# Side-chain swaps in a nanobody designed against a MobA-like protein

The target is a MobA-like NTP transferase domain-containing protein from Hymenobacteraceae.

Target sequence: MAPTSIIILAAGASSRLGHAKQQLYYQGKTLLQHAIETALGTKAEQVLVVLGANADSLTAQISHYNISLLQNEEWESGMASSIKVGLKAVKDFQSAPTHVLFMLCDQPLITTELLNAMMQAKEQTHKEIVGSSYAGTIGAPMLFDASLLNELMQLSGQEGAKKLLSKYPEKIVAIPFPDAALDIDTQQDYQALQDLEAS

Starting nanobody (the binder), numbered sequentially along the chain: QVQLQESGGGLVQAGGSLRLSCAASGRISDFDAMGWYRQAPGKERELVATITTEDFTLYADSVRGRFTIARDNAKNTVYLQMNSLNPEDTAVYYCNAMVFDSEEIKVYDYWGQGTQVTVSS

Folding the sequences together gives this model.
Amino acid sequence: MAPTSIIILAAGASSRLGHAKQQLYYQGKTLLQHAIETALGTKAEQVLVVLGANADSLTAQISHYNISLLQNEEWESGMASSIKVGLKAVKDFQSAPTHVLFMLCDQPLITTELLNAMMQAKEQTHKEIVGSSYAGTIGAPMLFDASLLNELMQLSGQEGAKKLLSKYPEKIVAIPFPDAALDIDTQQDYQALQDLEAS
Amino acid sequence: QVQLQESGGGLVQAGGSLRLSCAASGRISDFDAMGWYRQAPGKERELVATITTEDFTLYADSVRGRFTIARDNAKNTVYLQMNSLNPEDTAVYYCNAMVFDSEEIKVYDYWGQGTQVTVSS
């Protein structure tokens, strides 16, 4: 069985008032720290974090974790550049085929159980793509078979890994996970997360 | 079109067990996933357990190790075995069926009417 590498895409600038969303706190840790700890709890072979905007301050908070820190100098060009930085590093670290799981740090309710479930579904179904289903669609976290990495390298601009879904409609497994629909983009989203903490 | 009927709810003492059943009007192998959700008074509906057509399962942290989801394609039924119940498990439990339309990249959910589970202390 080919191993799985997790790539946490954390390179984007936040539109929140004066704060990088990666550094918003929840239960005493930043959103990025939660994402890293969730990923490190899995069966994945390795965890890589792609930084861009605010990399120096983010690095200071996360350099102690057992992760590969990657800098995307071209983060302003769009999501595809961050995906490619992560993929290049995976290929450099692994000589054998490696599946790749992309996750974001702005979905704080994603669990280690879900991520392990996605890797297990990959093993059991042999489908090329395993996605999370929520809010009437499929989105991150998403796991891609090793055979698709070169095609992911062809993404450009603002394209994300979701672009490949339309190209491989019969090759997708969807795992329901409605909590992934909470993504932190606004103050209201952050308040909703804090309300869950207080309950 | 798709009809889901829950049964097996009721009143049970803490520490007890219940088995919920969800009968579907069509073949359950035609759904990409089926599952159980619950909604306690004043709270949002939450995922309890899900099972795919390949029998892959996922559980909420709060029920892992206590609840088991299973399906029987021949009976077009999905079950939720609930053991070691506590008062926090009190909720209306809803059966769900999910269809993923891969051509449109869209997810459709179908819901049962719900069955009440009450766990007394």

Every structure and binding outcome here is a computed prediction, with no experimental measurement behind it.

Round 1. If the binder is given F100E, it is predicted to bind the target far worse. F100, in CDR3, rests against the target's I138, I172 and A174, a nonpolar patch of strand residues. With glutamate there, the binder cannot be placed reliably, so there are no new contacts to compare. The likely problem is the cost of burying a charge where a hydrophobic ring fitted. F100 stays.

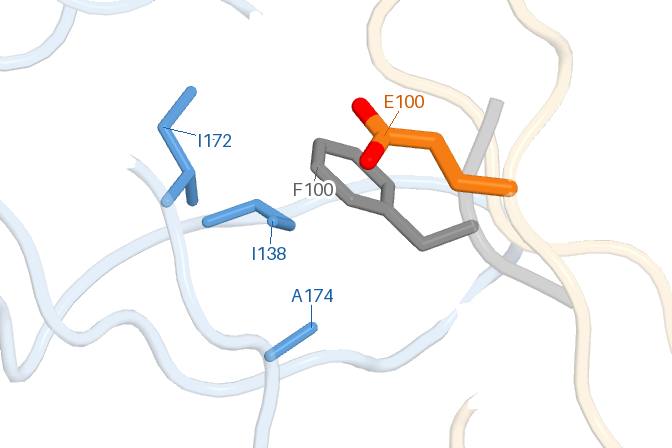
F100E, overlaid on the earlier design's pose near I138, I172 and A174, with the old side chain gray, the new one orange and target residues blue. Dashes in these pictures mark polar contacts in a single prediction; the description keeps to bonds found in a majority of the models.

Round 2. The S102W swap is predicted to compromise affinity severely. Serine at this CDR3 position touches the target's loop residue P169 and hydrogen-bonds to its backbone. Tryptophan keeps the touch but loses the bond, which suggests that a bulky ring is a poor substitute for a well-placed donor. The swap is dropped.

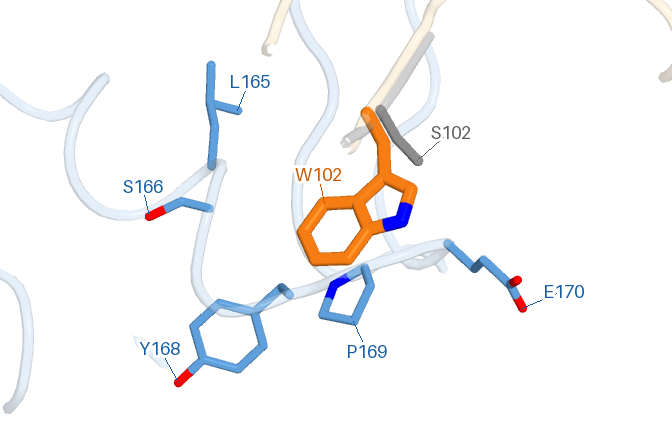
S102W beside the target's L165, S166, Y168, P169 and E170.

Round 3. Against the best design so far, still the starting one, the A33S variant roughly ties on predicted affinity. A33 in CDR1 sits against the target's P176, which serine only grazes. Elsewhere, the binder's T52 reaches V173 and its E54 forms a salt bridge with K127, while its L47 loses P178 and its L58 loses L114 and F177. These gains and losses may cancel. Alanine is kept.

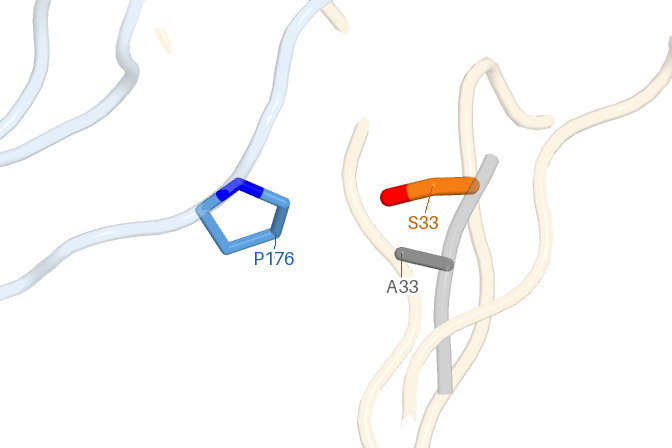
A33S next to the target's P176.

Round 4. The model suggests that S102R leaves affinity higher than before. Arginine preserves the hydrogen bond to the target's P169 backbone, adds one to the I172 backbone and lies against both P169 and E170. The binder's R64 also gains a contact with the target's E113. A long, flexible side chain tipped with donors can plausibly reach backbone oxygens that serine cannot. S102R is carried forward.

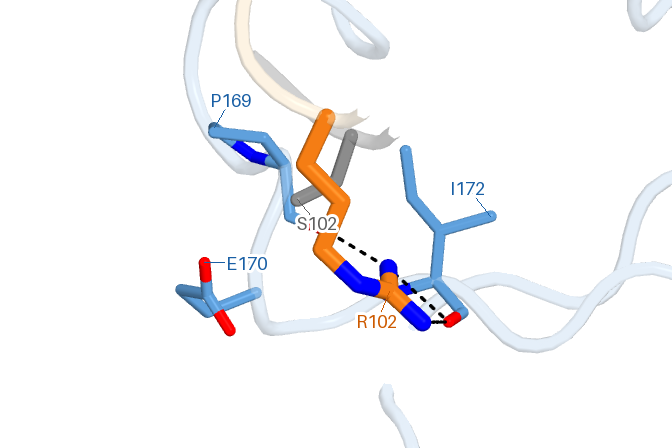
S102R with the target's P169, E170 and I172.

Round 5. As for T50S, the binder is expected to bind about as well as before. Threonine and serine at this CDR2 position both make only glancing contact with the target's P176, so the methyl group that is removed seems to contribute little. T50 remains.

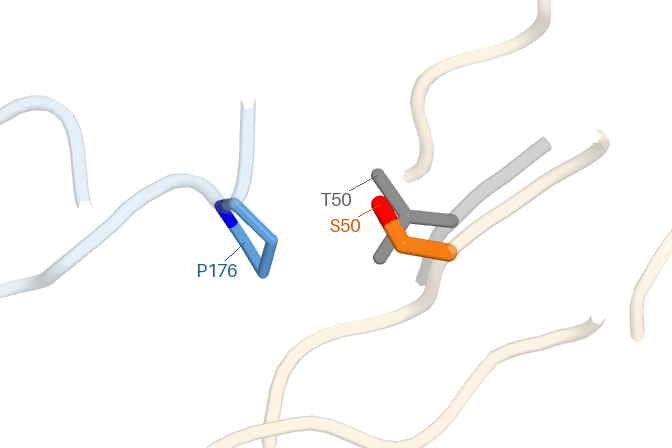
T50S near the target's P176.

Round 6. Given L58K, the binder is expected to bind far worse. L58, in CDR2, nestles against the target's helical L114 and its loop residue F177. The lysine variant yields no trustworthy model of the complex. An ammonium group is probably a poor guest between these hydrophobic neighbors, even with the target's acidic E113 nearby. The swap is set aside.

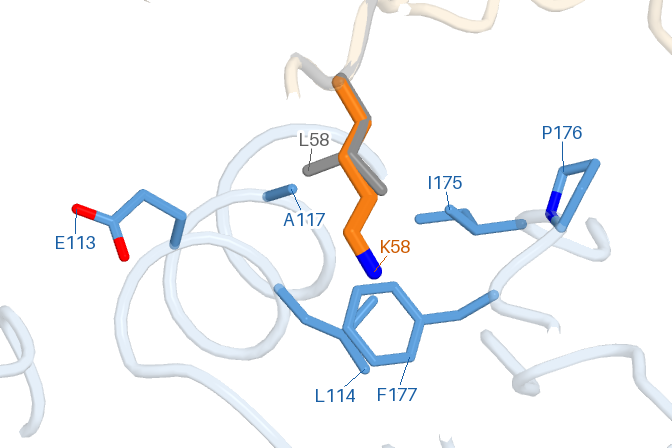
L58K, overlaid on the earlier design's pose, with the target's E113, L114, A117, I175, P176 and F177.

Round 7. The L58R swap is predicted to cut affinity sharply. Again the binder's position is too uncertain to tell what replaces leucine's contacts with the target's L114 and F177. Two positively charged side chains giving the same result strengthens the inference that this site prefers a nonpolar one. Leucine stays.

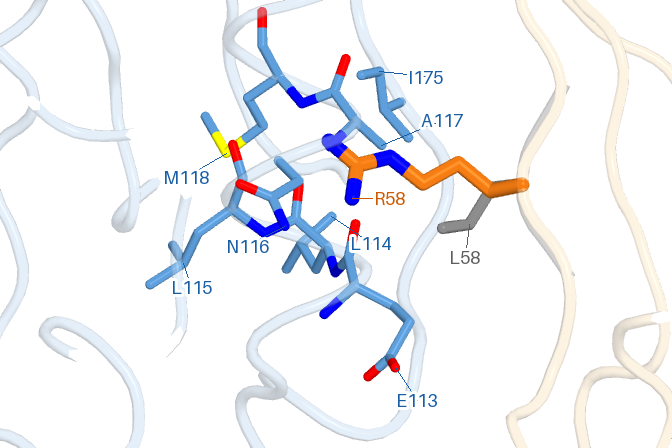
L58R, overlaid on the earlier design's pose, with the target's E113 to M118 and I175.

Round 8. Against the best design so far, the R102H variant loses on predicted affinity. Histidine still touches the target's P169 and bonds to its backbone, but gives up the bond to I172 and the contact with E170. These are just what arginine added over serine, so the shorter, stiffer side chain probably lacks the reach. R102 is retained.

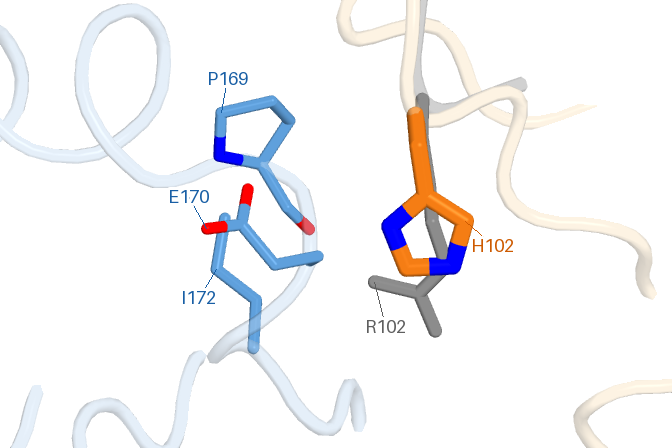
R102H with the target's P169, E170 and I172.

Round 9. The model suggests that F56Y leaves affinity lower than before. F56 in CDR2 lies against A117, Q120 and A121 on a target helix and I175 on a strand. Tyrosine holds on to Q120 alone. It differs only by a hydroxyl, but that group takes up room and needs a polar partner, which may push the ring off this largely nonpolar surface. F56 stays.

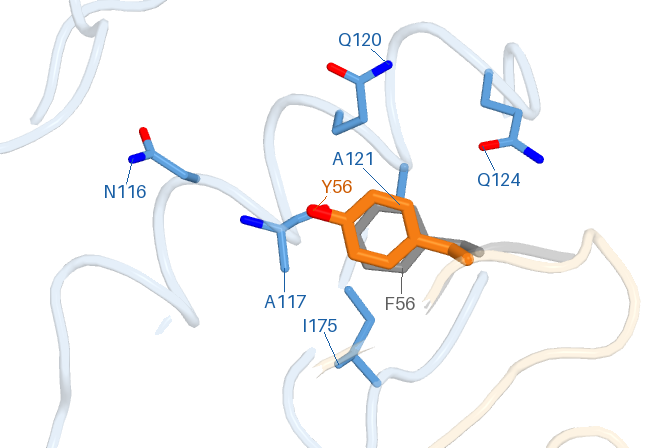
F56Y among the target's N116, A117, Q120, A121, Q124 and I175.

Round 10. With L58F, the binder ends up with stronger predicted binding. Phenylalanine keeps leucine's contacts with the target's L114 and F177 and extends to A117 and I175, while the binder's F56 picks up Q124. The site apparently has room to spare, and an uncharged ring fills it between helix and strand. L58F joins S102R in the best design so far.

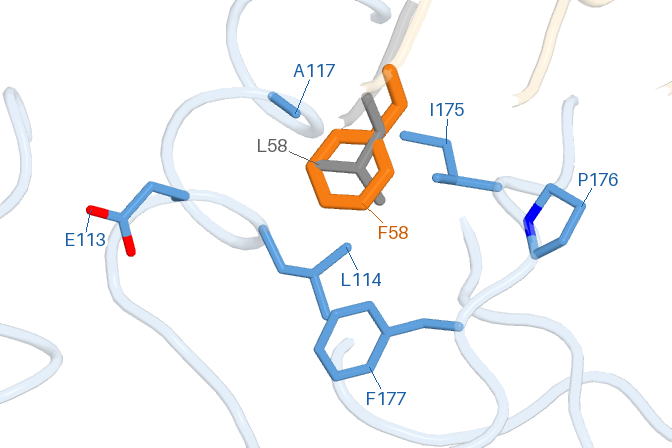
L58F among the target's E113, L114, A117, I175, P176 and F177.

Round 11. If the binder is given F100W, it is predicted to bind better. Tryptophan covers the target's I138 and I172, as phenylalanine does, and also reaches P169. The binder's I105 now touches I138 too. Meanwhile its R102 loses both hydrogen bonds to the target's backbone, so the broader hydrophobic contact seems to outweigh them. A swap can change what a neighboring residue contributes. F100W is carried forward.

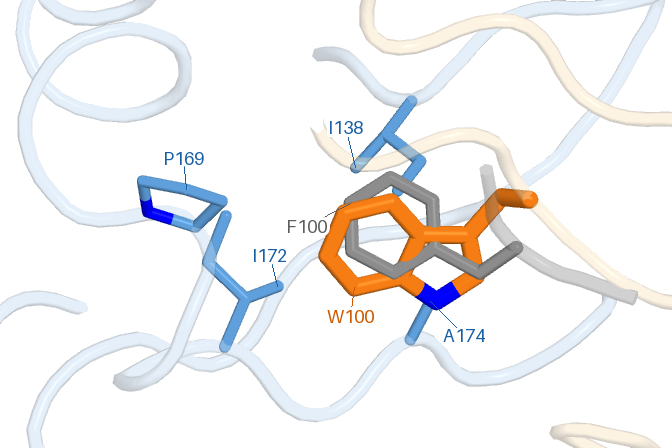
F100W against the target's I138, P169, I172 and A174.

Round 12. The V107A swap compromises predicted affinity. V107 in CDR3 makes a backbone-to-backbone hydrogen bond with the target's G136 and contacts G136, T137 and I138. Alanine keeps the bond, which needs no particular side chain, but falls short of T137 and I138. Valine's branched side chain therefore appears to matter in its own right, and it stays.

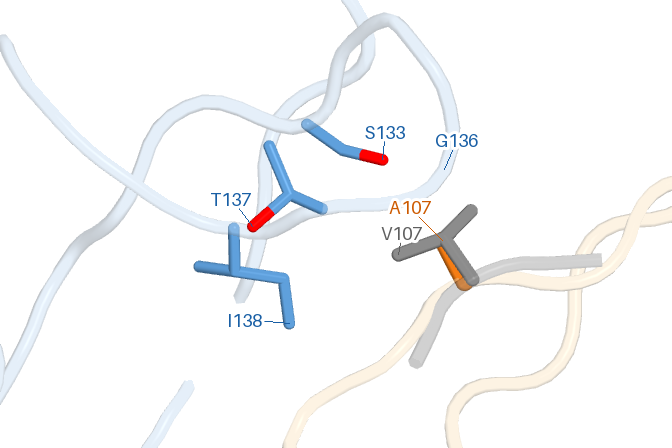
V107A beside the target's S133, G136, T137 and I138.

Round 13. Against the best design so far, the F56W variant loses heavily on predicted affinity. Tryptophan retains the target's A117, A121, Q124 and I175 but loses Q120, and the binder's F58 loses I175. These modest changes do not fully explain so large a drop. Together with the tyrosine result, they suggest a site with little room for anything larger than phenylalanine. The swap is dropped.

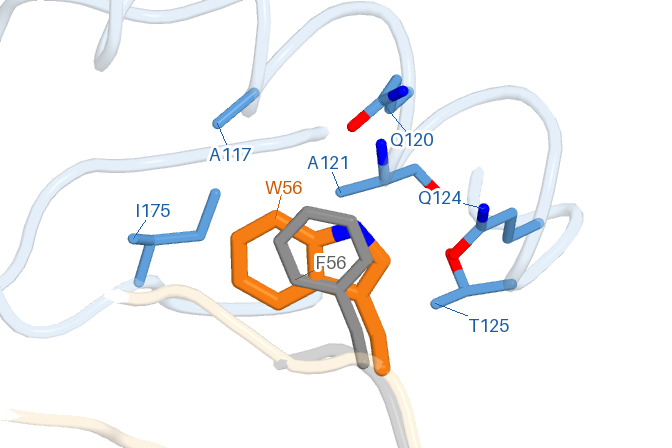
F56W among the target's A117, Q120, A121, Q124, T125 and I175.

Round 14. The model suggests that A33P leaves affinity far lower than before. Proline still meets the target's P176, but the binder's framework residues Y37 and L47 both lose P178. Proline restricts the backbone and lacks an amide hydrogen, so it may distort the end of CDR1 and shift how the framework meets the target. A33 is kept.

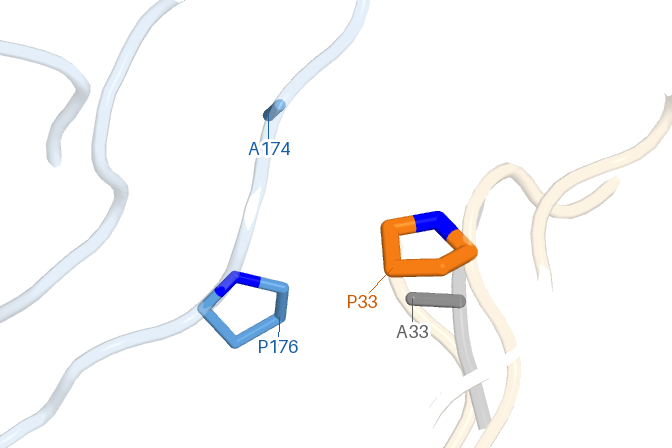
A33P beside the target's A174 and P176.

Round 15. As for A33S, now tried alongside F58, W100 and R102, the binder is expected to bind about as well as before. This time serine keeps alanine's contact with the target's P176. The binder's L47 also reaches P176, and its E54 again forms a salt bridge with K127. Extra contacts evidently do not guarantee a better prediction, and alanine stays.

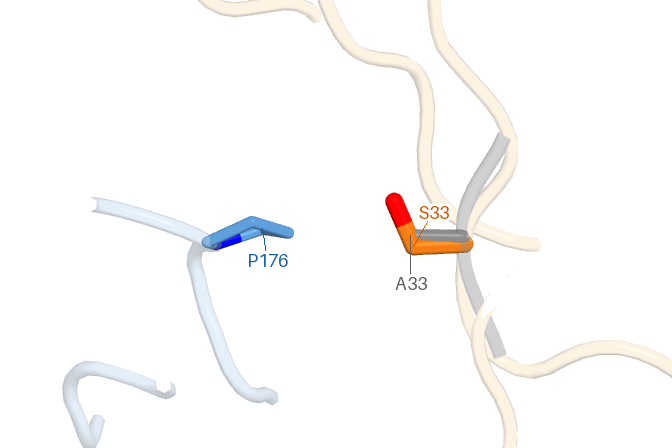
A33S next to the target's P176.

The best design overall carries L58F, F100W and S102R. It is predicted to bind far better than the starting design, and its interface is modelled with confidence.

Final sequence: QVQLQESGGGLVQAGGSLRLSCAASGRISDFDAMGWYRQAPGKERELVATITTEDFTFYADSVRGRFTIARDNAKNTVYLQMNSLNPEDTAVYYCNAMVWDREEIKVYDYWGQGTQVTVSS

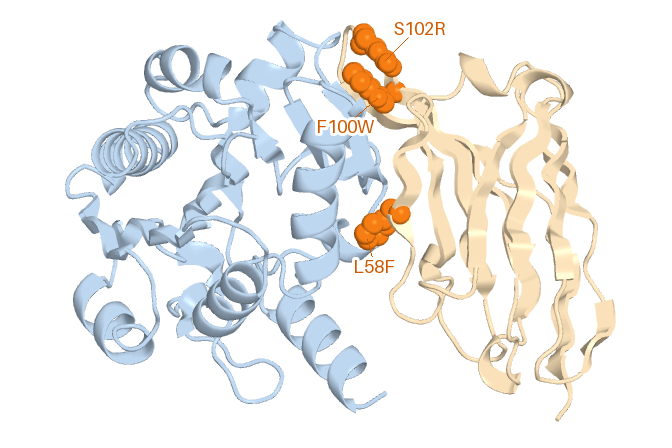
The whole final complex, with the target pale blue, the binder pale orange and the side chains that differ from the start as orange spheres.

The predictions favor a binder that covers two largely nonpolar patches on this target. One runs from the helix bearing L114, A117 and A121 across to I175 and F177, and it suits phenylalanine at both binder positions 56 and 58. The other, around the target's I138, P169 and I172, suits tryptophan at 100, supported by I105 and by a branched valine at 107 whose backbone bonds to G136. Arginine is the preferred residue among those tried at 102, although with W100 present it only touches P169. A small side chain, alanine or serine, suits position 33 against the target's P176, while the binder's Y37 and L47 meet P178. Position 50 accepts threonine or serine.

The predictions argue against positive charge at 58, glutamate at 100, enlarging the ring at 56, tryptophan or histidine at 102, trimming 107 to alanine and proline at 33. They favor added hydrophobic bulk where the target has room for it, as at 58 and 100.